The starting design is a 63-residue minibinder that lays two helices against the helical surface of its target, a bacterial four helix bundle protein. All structures here are computed rather than measured, as is every judgement that a replacement strengthens, weakens or preserves binding.

Target sequence: MNYKELDAWKESMELVQLVYEITQKFPSEEKFGLVSQLRRASVSVPSNIAEGCSRSSNKEYKRFVEIALGSILELETQLIIAAKLKLIHSEHPVFKKIENTIKIMHGLIRFLKKNS

Starting design: NNDELFQRSFNRLIRAHRALVDYVKAGGAGDHPKFARLAGALIYQLNEFGRVIRYVERDDDAQ

Along the binder's first helix, Phe6, Phe10, Leu13, Ile14 and His17 cover a strip of the target that includes Glu66, Ile67, Leu69 and Leu73. Ile43, Leu46, Phe49 and Ile53 of its second helix lie alongside, between target Ile67 and Thr77. Salt bridges flank this core, joining binder Asp3 to target Lys59 and Arg63, binder Asp60 to Arg63, and binder Lys25 to target Glu99. Each round alters the best binder so far, called the parent sequence, and is compared with it.

## Round 1: Leu46→Thr

If Leu46→Thr is made, the parent sequence is predicted to remain by far the better binder. Leu46, in the second helix, rests against target Leu73 and Glu74, whereas threonine reaches only Glu74. The shorter, more polar side chain probably covers this central patch poorly.

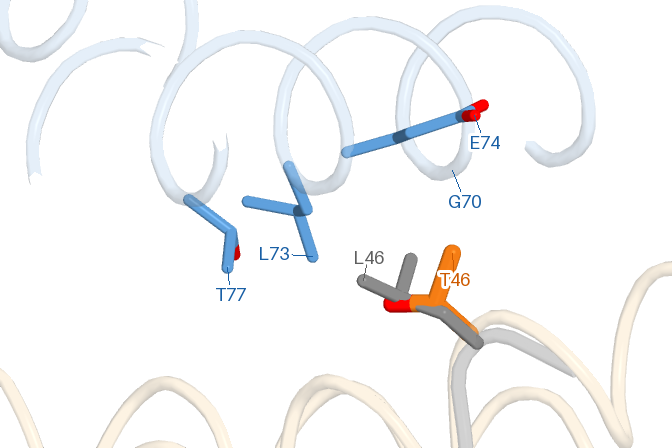
Leu46→Thr near target Gly70, Leu73, Glu74 and Thr77, with the old side chain gray, the new one orange and target residues blue. In every panel, a dashed line is a polar contact in that particular model; some don't hold up in repeat predictions, and the text doesn't count them.

## Round 2: Phe35→Ser + Phe49→Val

With Phe35→Ser + Phe49→Val, the binder is expected to bind much less tightly. In the parent's second helix, Phe35 only grazes target Ile80, while Phe49 covers target Glu66, Ile67 and Gly70. The variant cannot be placed reliably. Valine may be too small to fill the space over the glycine, but the replacements are not tested separately.

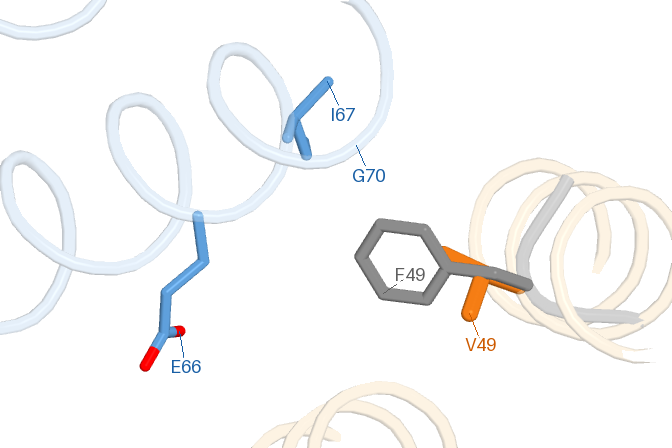
Phe49→Val near target Glu66, Ile67 and Gly70, with the variant laid onto the parent's pose.

## Round 3: Phe10→Leu

According to the structural model, Phe10→Leu increases binding, and the variant becomes the parent sequence. This first-helix position keeps its contact with target Glu66 but releases Leu69. Elsewhere, binder Leu20 and Leu42 gain target Ile80 and Thr77, respectively, while binder Ile43 leaves Thr77, Leu46 leaves target Leu73, and Asp60 loses its salt bridge. The smaller side chain may let the helices settle into a better overall fit.

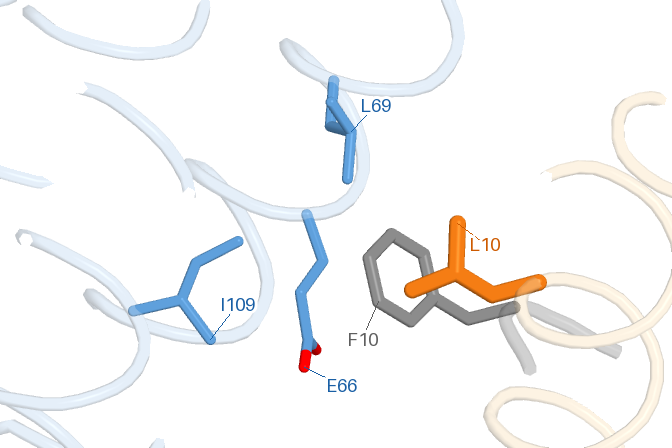
Phe10→Leu beside target Glu66, Leu69 and Ile109.

## Round 4: Ile14→Tyr

Ile14→Tyr probably makes a much worse binder, by prediction. Tyrosine preserves this first-helix contact with target Leu69 and adds packing and a hydrogen bond to target His106. Binder Asp60 regains its salt bridge, but Leu46 loses a contact it now has with target Thr77. These mostly added contacts do not explain the decline, although the bulky ring may disturb the seating of the helices.

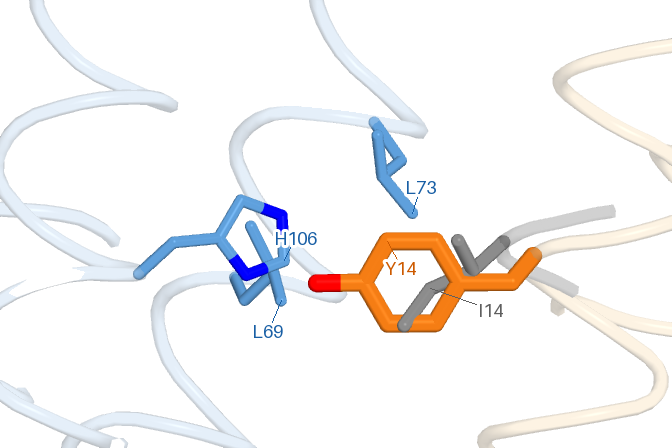
Ile14→Tyr beside target Leu69, Leu73 and His106.

## Round 5: Leu46→Val

Leu46→Val on the binder brings predicted binding down relative to the parent sequence. Leucine here spans target Glu74 and Thr77, and valine retains only Glu74. Since valine is nonpolar yet shares threonine's shape, insufficient reach is a plausible cause of both losses.

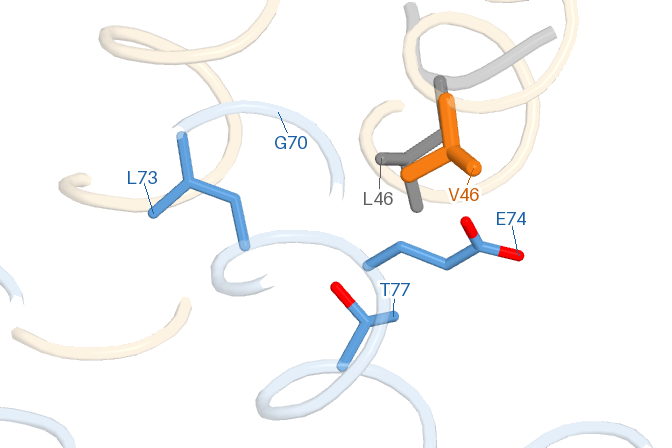
Leu46→Val facing target Gly70, Leu73, Glu74 and Thr77.

## Round 6: Leu13→Phe

If Leu13→Phe goes ahead, the parent sequence is expected to bind far better than the variant. Leu13, midway along the first helix, meets target Leu73, and with phenylalanine no dependable arrangement of the complex emerges. The rigid ring, though hydrophobic, may not fit the available space.

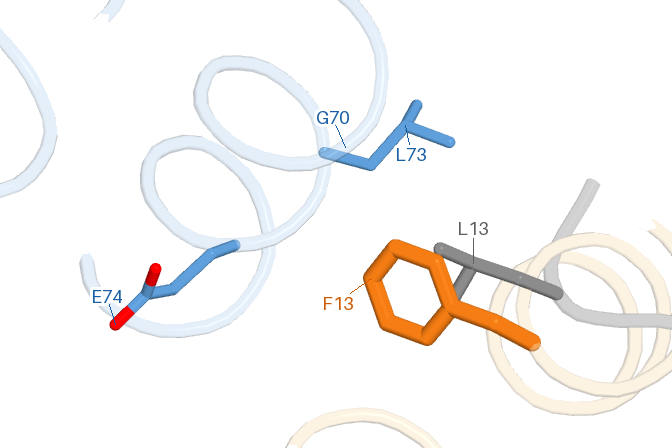
Leu13→Phe near target Gly70, Leu73 and Glu74.

## Round 7: Gly30→Glu

With Gly30→Glu, the binder is expected to bind about as tightly, so the parent sequence stays. Gly30, in the loop between the helices, only brushes target Lys84. Glutamate lies against that lysine and forms a backbone hydrogen bond to it, and binder Asp60 again pairs with target Arg63. Such peripheral interactions may gain little over contact with water.

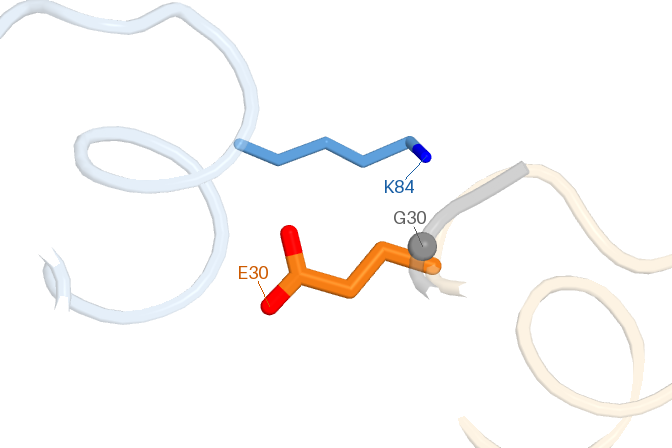
Gly30→Glu beside target Lys84.

## Round 8: Leu13→Glu + Ile14→Lys

In the model, Leu13→Glu + Ile14→Lys sharply decreases binding. The original first-helix residues touch target Leu73 and Leu69, respectively, and the variant has no trustworthy placement. Burying charges against these leucines is probably costly, though neither replacement can be blamed individually.

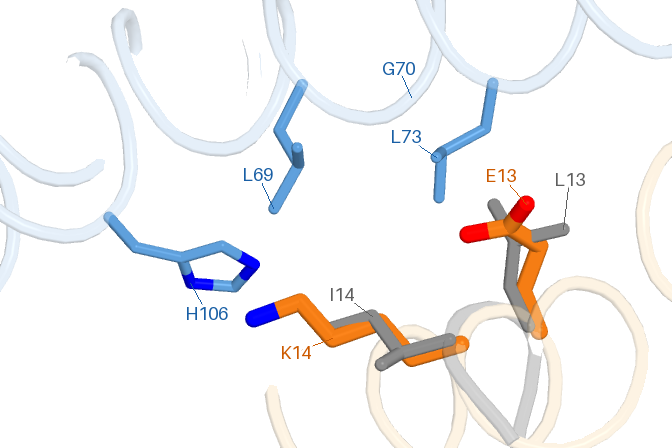
Leu13→Glu + Ile14→Lys laid onto the parent's pose, near target Leu69, Gly70, Leu73 and His106.

## Round 9: Phe6→Leu

The prediction marks Phe6→Leu as probably a far worse binder. Early in the first helix, Phe6 lies across target Arg63, Glu66 and Ile67, while the leucine variant's position on the target is uncertain. A broad ring can cover both the isoleucine and the carbon stems of its charged neighbours, which leucine presumably cannot.

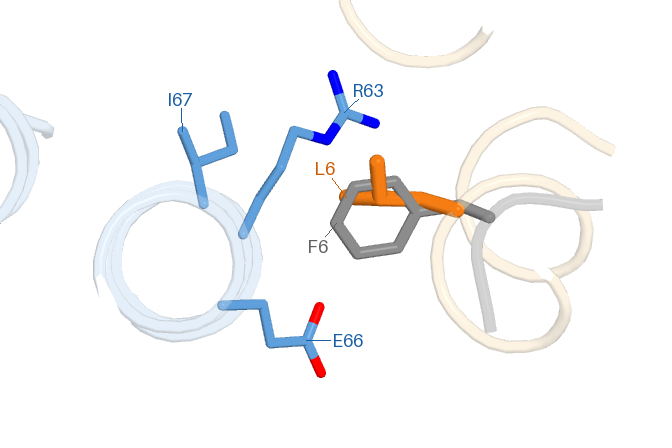
Phe6→Leu near target Arg63, Glu66 and Ile67.

## Round 10: Leu46→Ile + Asp60→Glu

Leu46→Ile + Asp60→Glu moves predicted binding up, and both replacements enter the parent sequence. Isoleucine keeps leucine's contacts with target Glu74 and Thr77. Near the end of the second helix, Glu60 forms a salt bridge with target Arg63, which the shorter aspartate scarcely reaches. The benefit could come from that extra length, from isoleucine's shape, or from both.

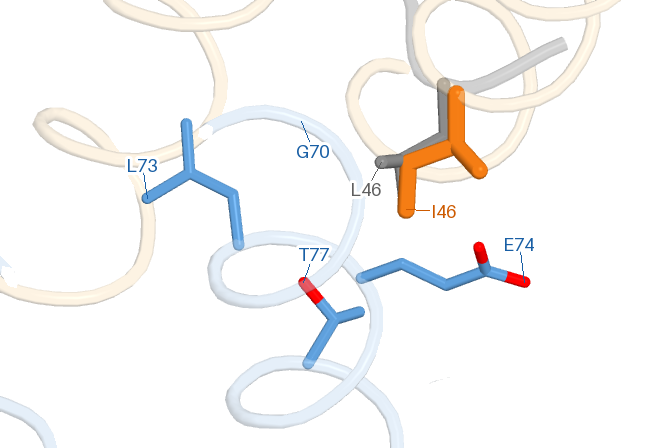
Leu46→Ile facing target Gly70, Leu73, Glu74 and Thr77.

## Round 11: Asp3→Tyr + Lys25→Leu

If Asp3→Tyr + Lys25→Leu is introduced, the parent sequence is predicted to be much the stronger binder. The replacements remove charges at opposite ends of the first helix, where Asp3 pairs with target Lys59 and Arg63, and Lys25 with target Glu99. No reliable complex results. Lost charge pairing is a reasonable explanation, but each replacement's share is unknown.

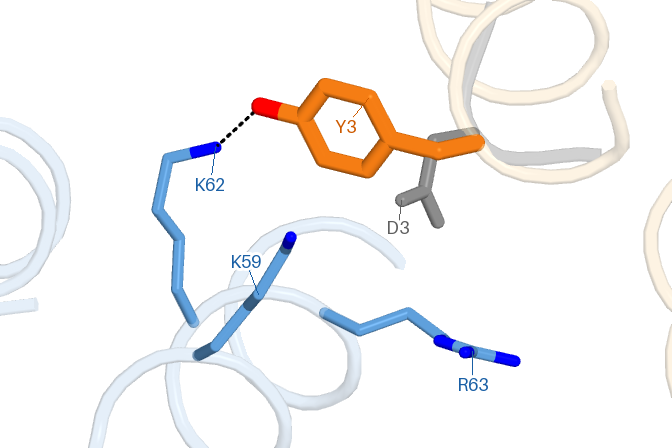
Asp3→Tyr near target Lys59, Lys62 and Arg63.

## Round 12: His17→Gly + Leu20→Met

With His17→Gly + Leu20→Met, binding is expected to be far weaker. In the parent's first helix, His17 touches target Leu73 and hydrogen-bonds to Glu76, while Leu20 meets target Ile80. The variant finds no convincing placement. Glycine removes the hydrogen-bonding side chain and tends to destabilize helices, although methionine may also contribute.

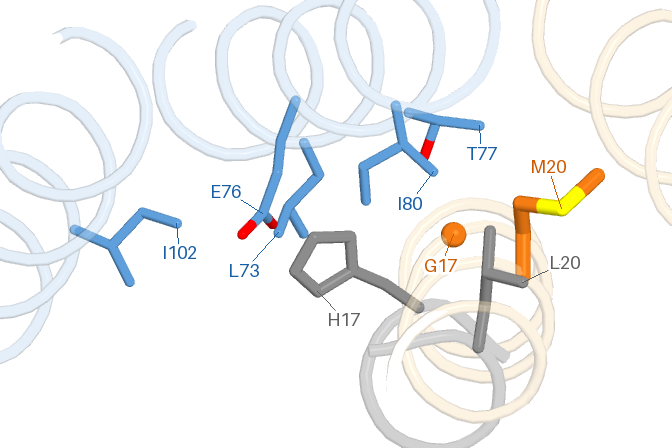
His17→Gly + Leu20→Met near target Leu73, Glu76, Thr77, Ile80 and Ile102.

## Round 13: Lys25→Asn

According to the model, Lys25→Asn leaves binding essentially unaffected, and it is not carried forward. The salt bridge from the end of the first helix to target Glu99 disappears, and asparagine makes no lasting contact. That bridge therefore seems dispensable.

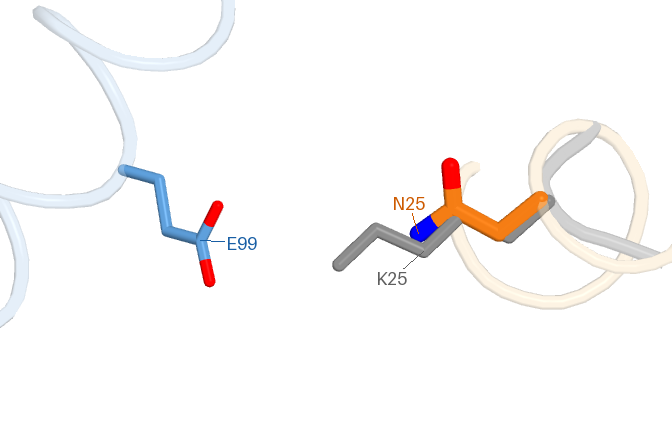
Lys25→Asn near target Glu99.

## Round 14: Phe6→Leu

Phe6→Leu, now applied to the parent carrying Ile46 and Glu60, is computed to give what is probably a much poorer binder. Leucine holds target Arg63 but gives up Glu66 and Ile67, and binder Gln7 loses its hydrogen bond to Glu66. A new backbone hydrogen bond from binder Gly28 to target Lys84 apparently cannot compensate. This supports the inference that the ring's breadth matters.

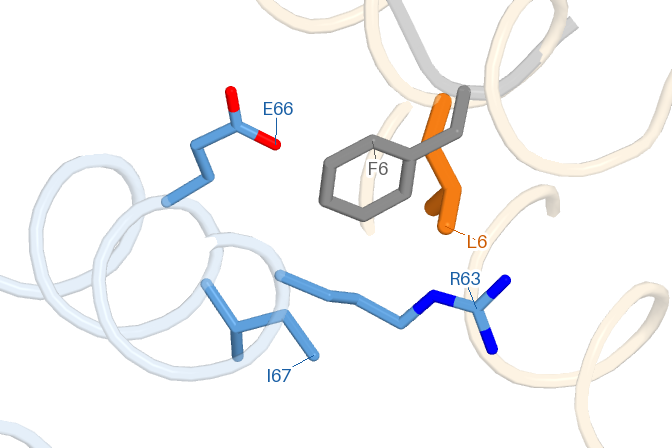
Phe6→Leu beside target Arg63, Glu66 and Ile67.

## Round 15: Lys25→Asp

Lys25→Asp keeps predicted binding roughly level with the parent sequence, which is retained. Aspartate loses lysine's bridge to target Glu99 and finds no stable partner. Tolerance of even a reversed charge suggests that this position can face the solvent.

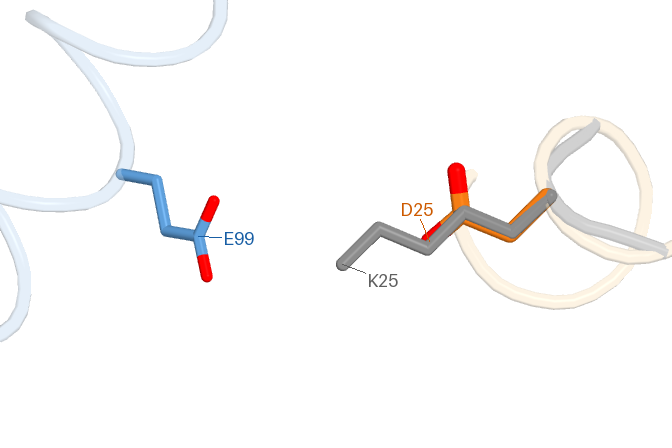
Lys25→Asp near target Glu99.

## Round 16: Gly30→Ala + Glu57→Ala

If Gly30→Ala + Glu57→Ala is made, the variant is predicted roughly to match the parent sequence, and neither replacement is kept. Like glutamate earlier, Ala30 turns a glancing loop contact with target Lys84 into packing and a backbone hydrogen bond. Position 57, in the binder's second helix, has no persistent target contact with either side chain.

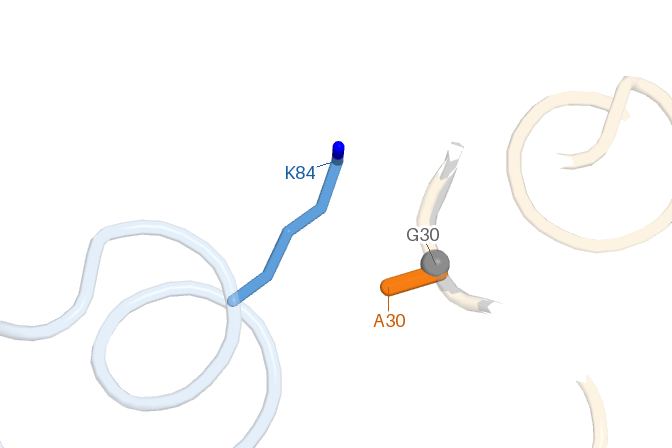
Gly30→Ala beside target Lys84.

## Round 17: Gln7→Met + Lys25→Ile

With Gln7→Met + Lys25→Ile, the binder is expected to bind far less tightly. These first-helix replacements remove the groups that hydrogen-bond to target Glu66 and pair with Glu99, and the complex cannot be modelled with confidence. The tolerance of binder position 25 points toward Gln7, but only polar replacements are tested alone at 25, so isoleucine could also be harmful.

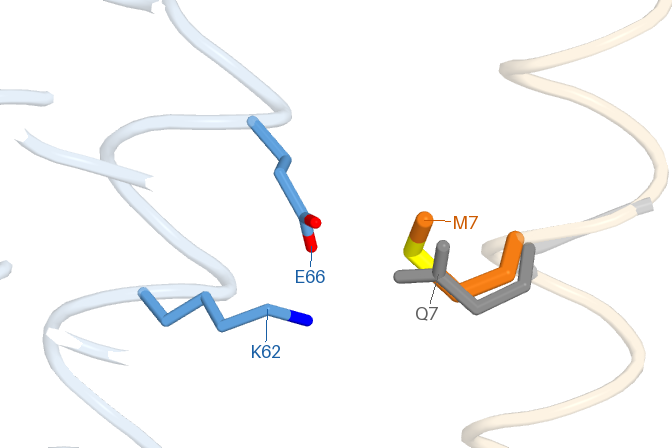
Gln7→Met near target Lys62 and Glu66, with the variant laid onto the parent's pose.

## Round 18: Leu42→Ala

The structural model indicates that Leu42→Ala increases binding, and it joins the parent sequence. Leu42, in the second helix, presses on target Thr77, which alanine only skims. Meanwhile binder His17, Leu20 and Ile43 gain packing against target Glu76, Thr77 and Ile81, respectively, although binder Leu13 leaves target Leu73. Removing bulk may let the neighbouring side chains approach more closely.

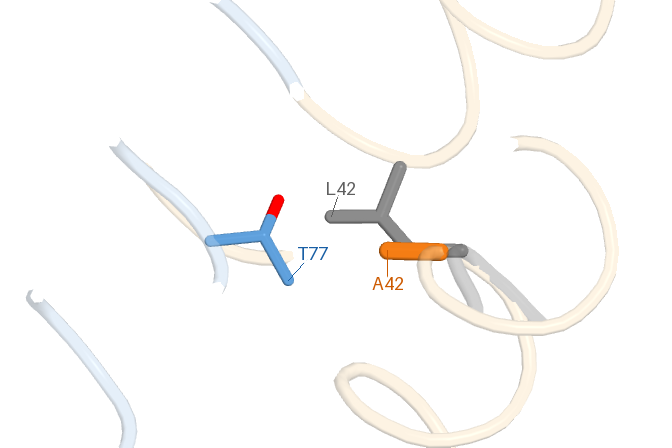
Leu42→Ala beside target Thr77.

## Round 19: Gly30→Asp

Gly30→Asp is probably a neutral change in predicted binding, and it is not adopted. Where the loop glycine hardly meets target Lys84, aspartate adds packing and a backbone hydrogen bond, while binder Leu20 loses target Thr77. Closer contact with this lysine again brings no evident benefit.

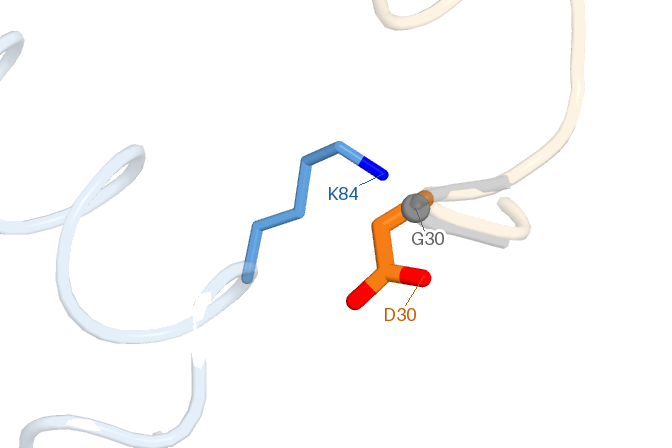
Gly30→Asp beside target Lys84.

## The final design and what the target favors

The best design carries Phe10→Leu + Leu42→Ala + Leu46→Ile + Asp60→Glu. It is predicted to bind far better than the starting design, and its interface is modelled with confidence.

Final sequence: NNDELFQRSLNRLIRAHRALVDYVKAGGAGDHPKFARLAGAAIYQINEFGRVIRYVERDEDAQ

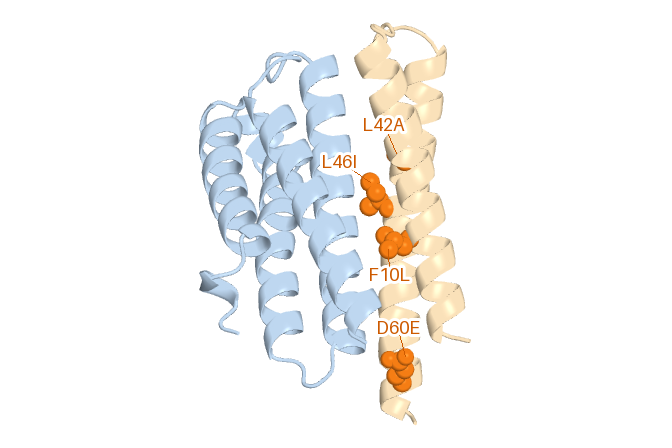
The whole final complex, with the target pale blue, the binder pale orange and side chains that differ from the start as orange spheres.

The predictions favor a closely fitted hydrophobic strip running from target Ile67 to Ile81. On the binder, they prefer phenylalanine at position 6, leucine over phenylalanine at 10 and 13, isoleucine over tyrosine at 14, and a small alanine at 42. Position 46 appears to need the reach of leucine or isoleucine toward target Glu74 and Thr77.

Paired replacements give less certain support to binder Phe49 over target Gly70, to Leu20 and Phe35 against target Ile80, and to hydrogen bonds from Gln7 and His17 to target Glu66 and Glu76. The same caution applies to acidic residues at binder positions 3 and 60, which face target Arg63. Binder positions 25 and 30 accept the polar replacements tried, without predicted gain. The predictions argue against shortening positions 6 and 46, and against placing aromatic rings or a pair of charges at 13 and 14.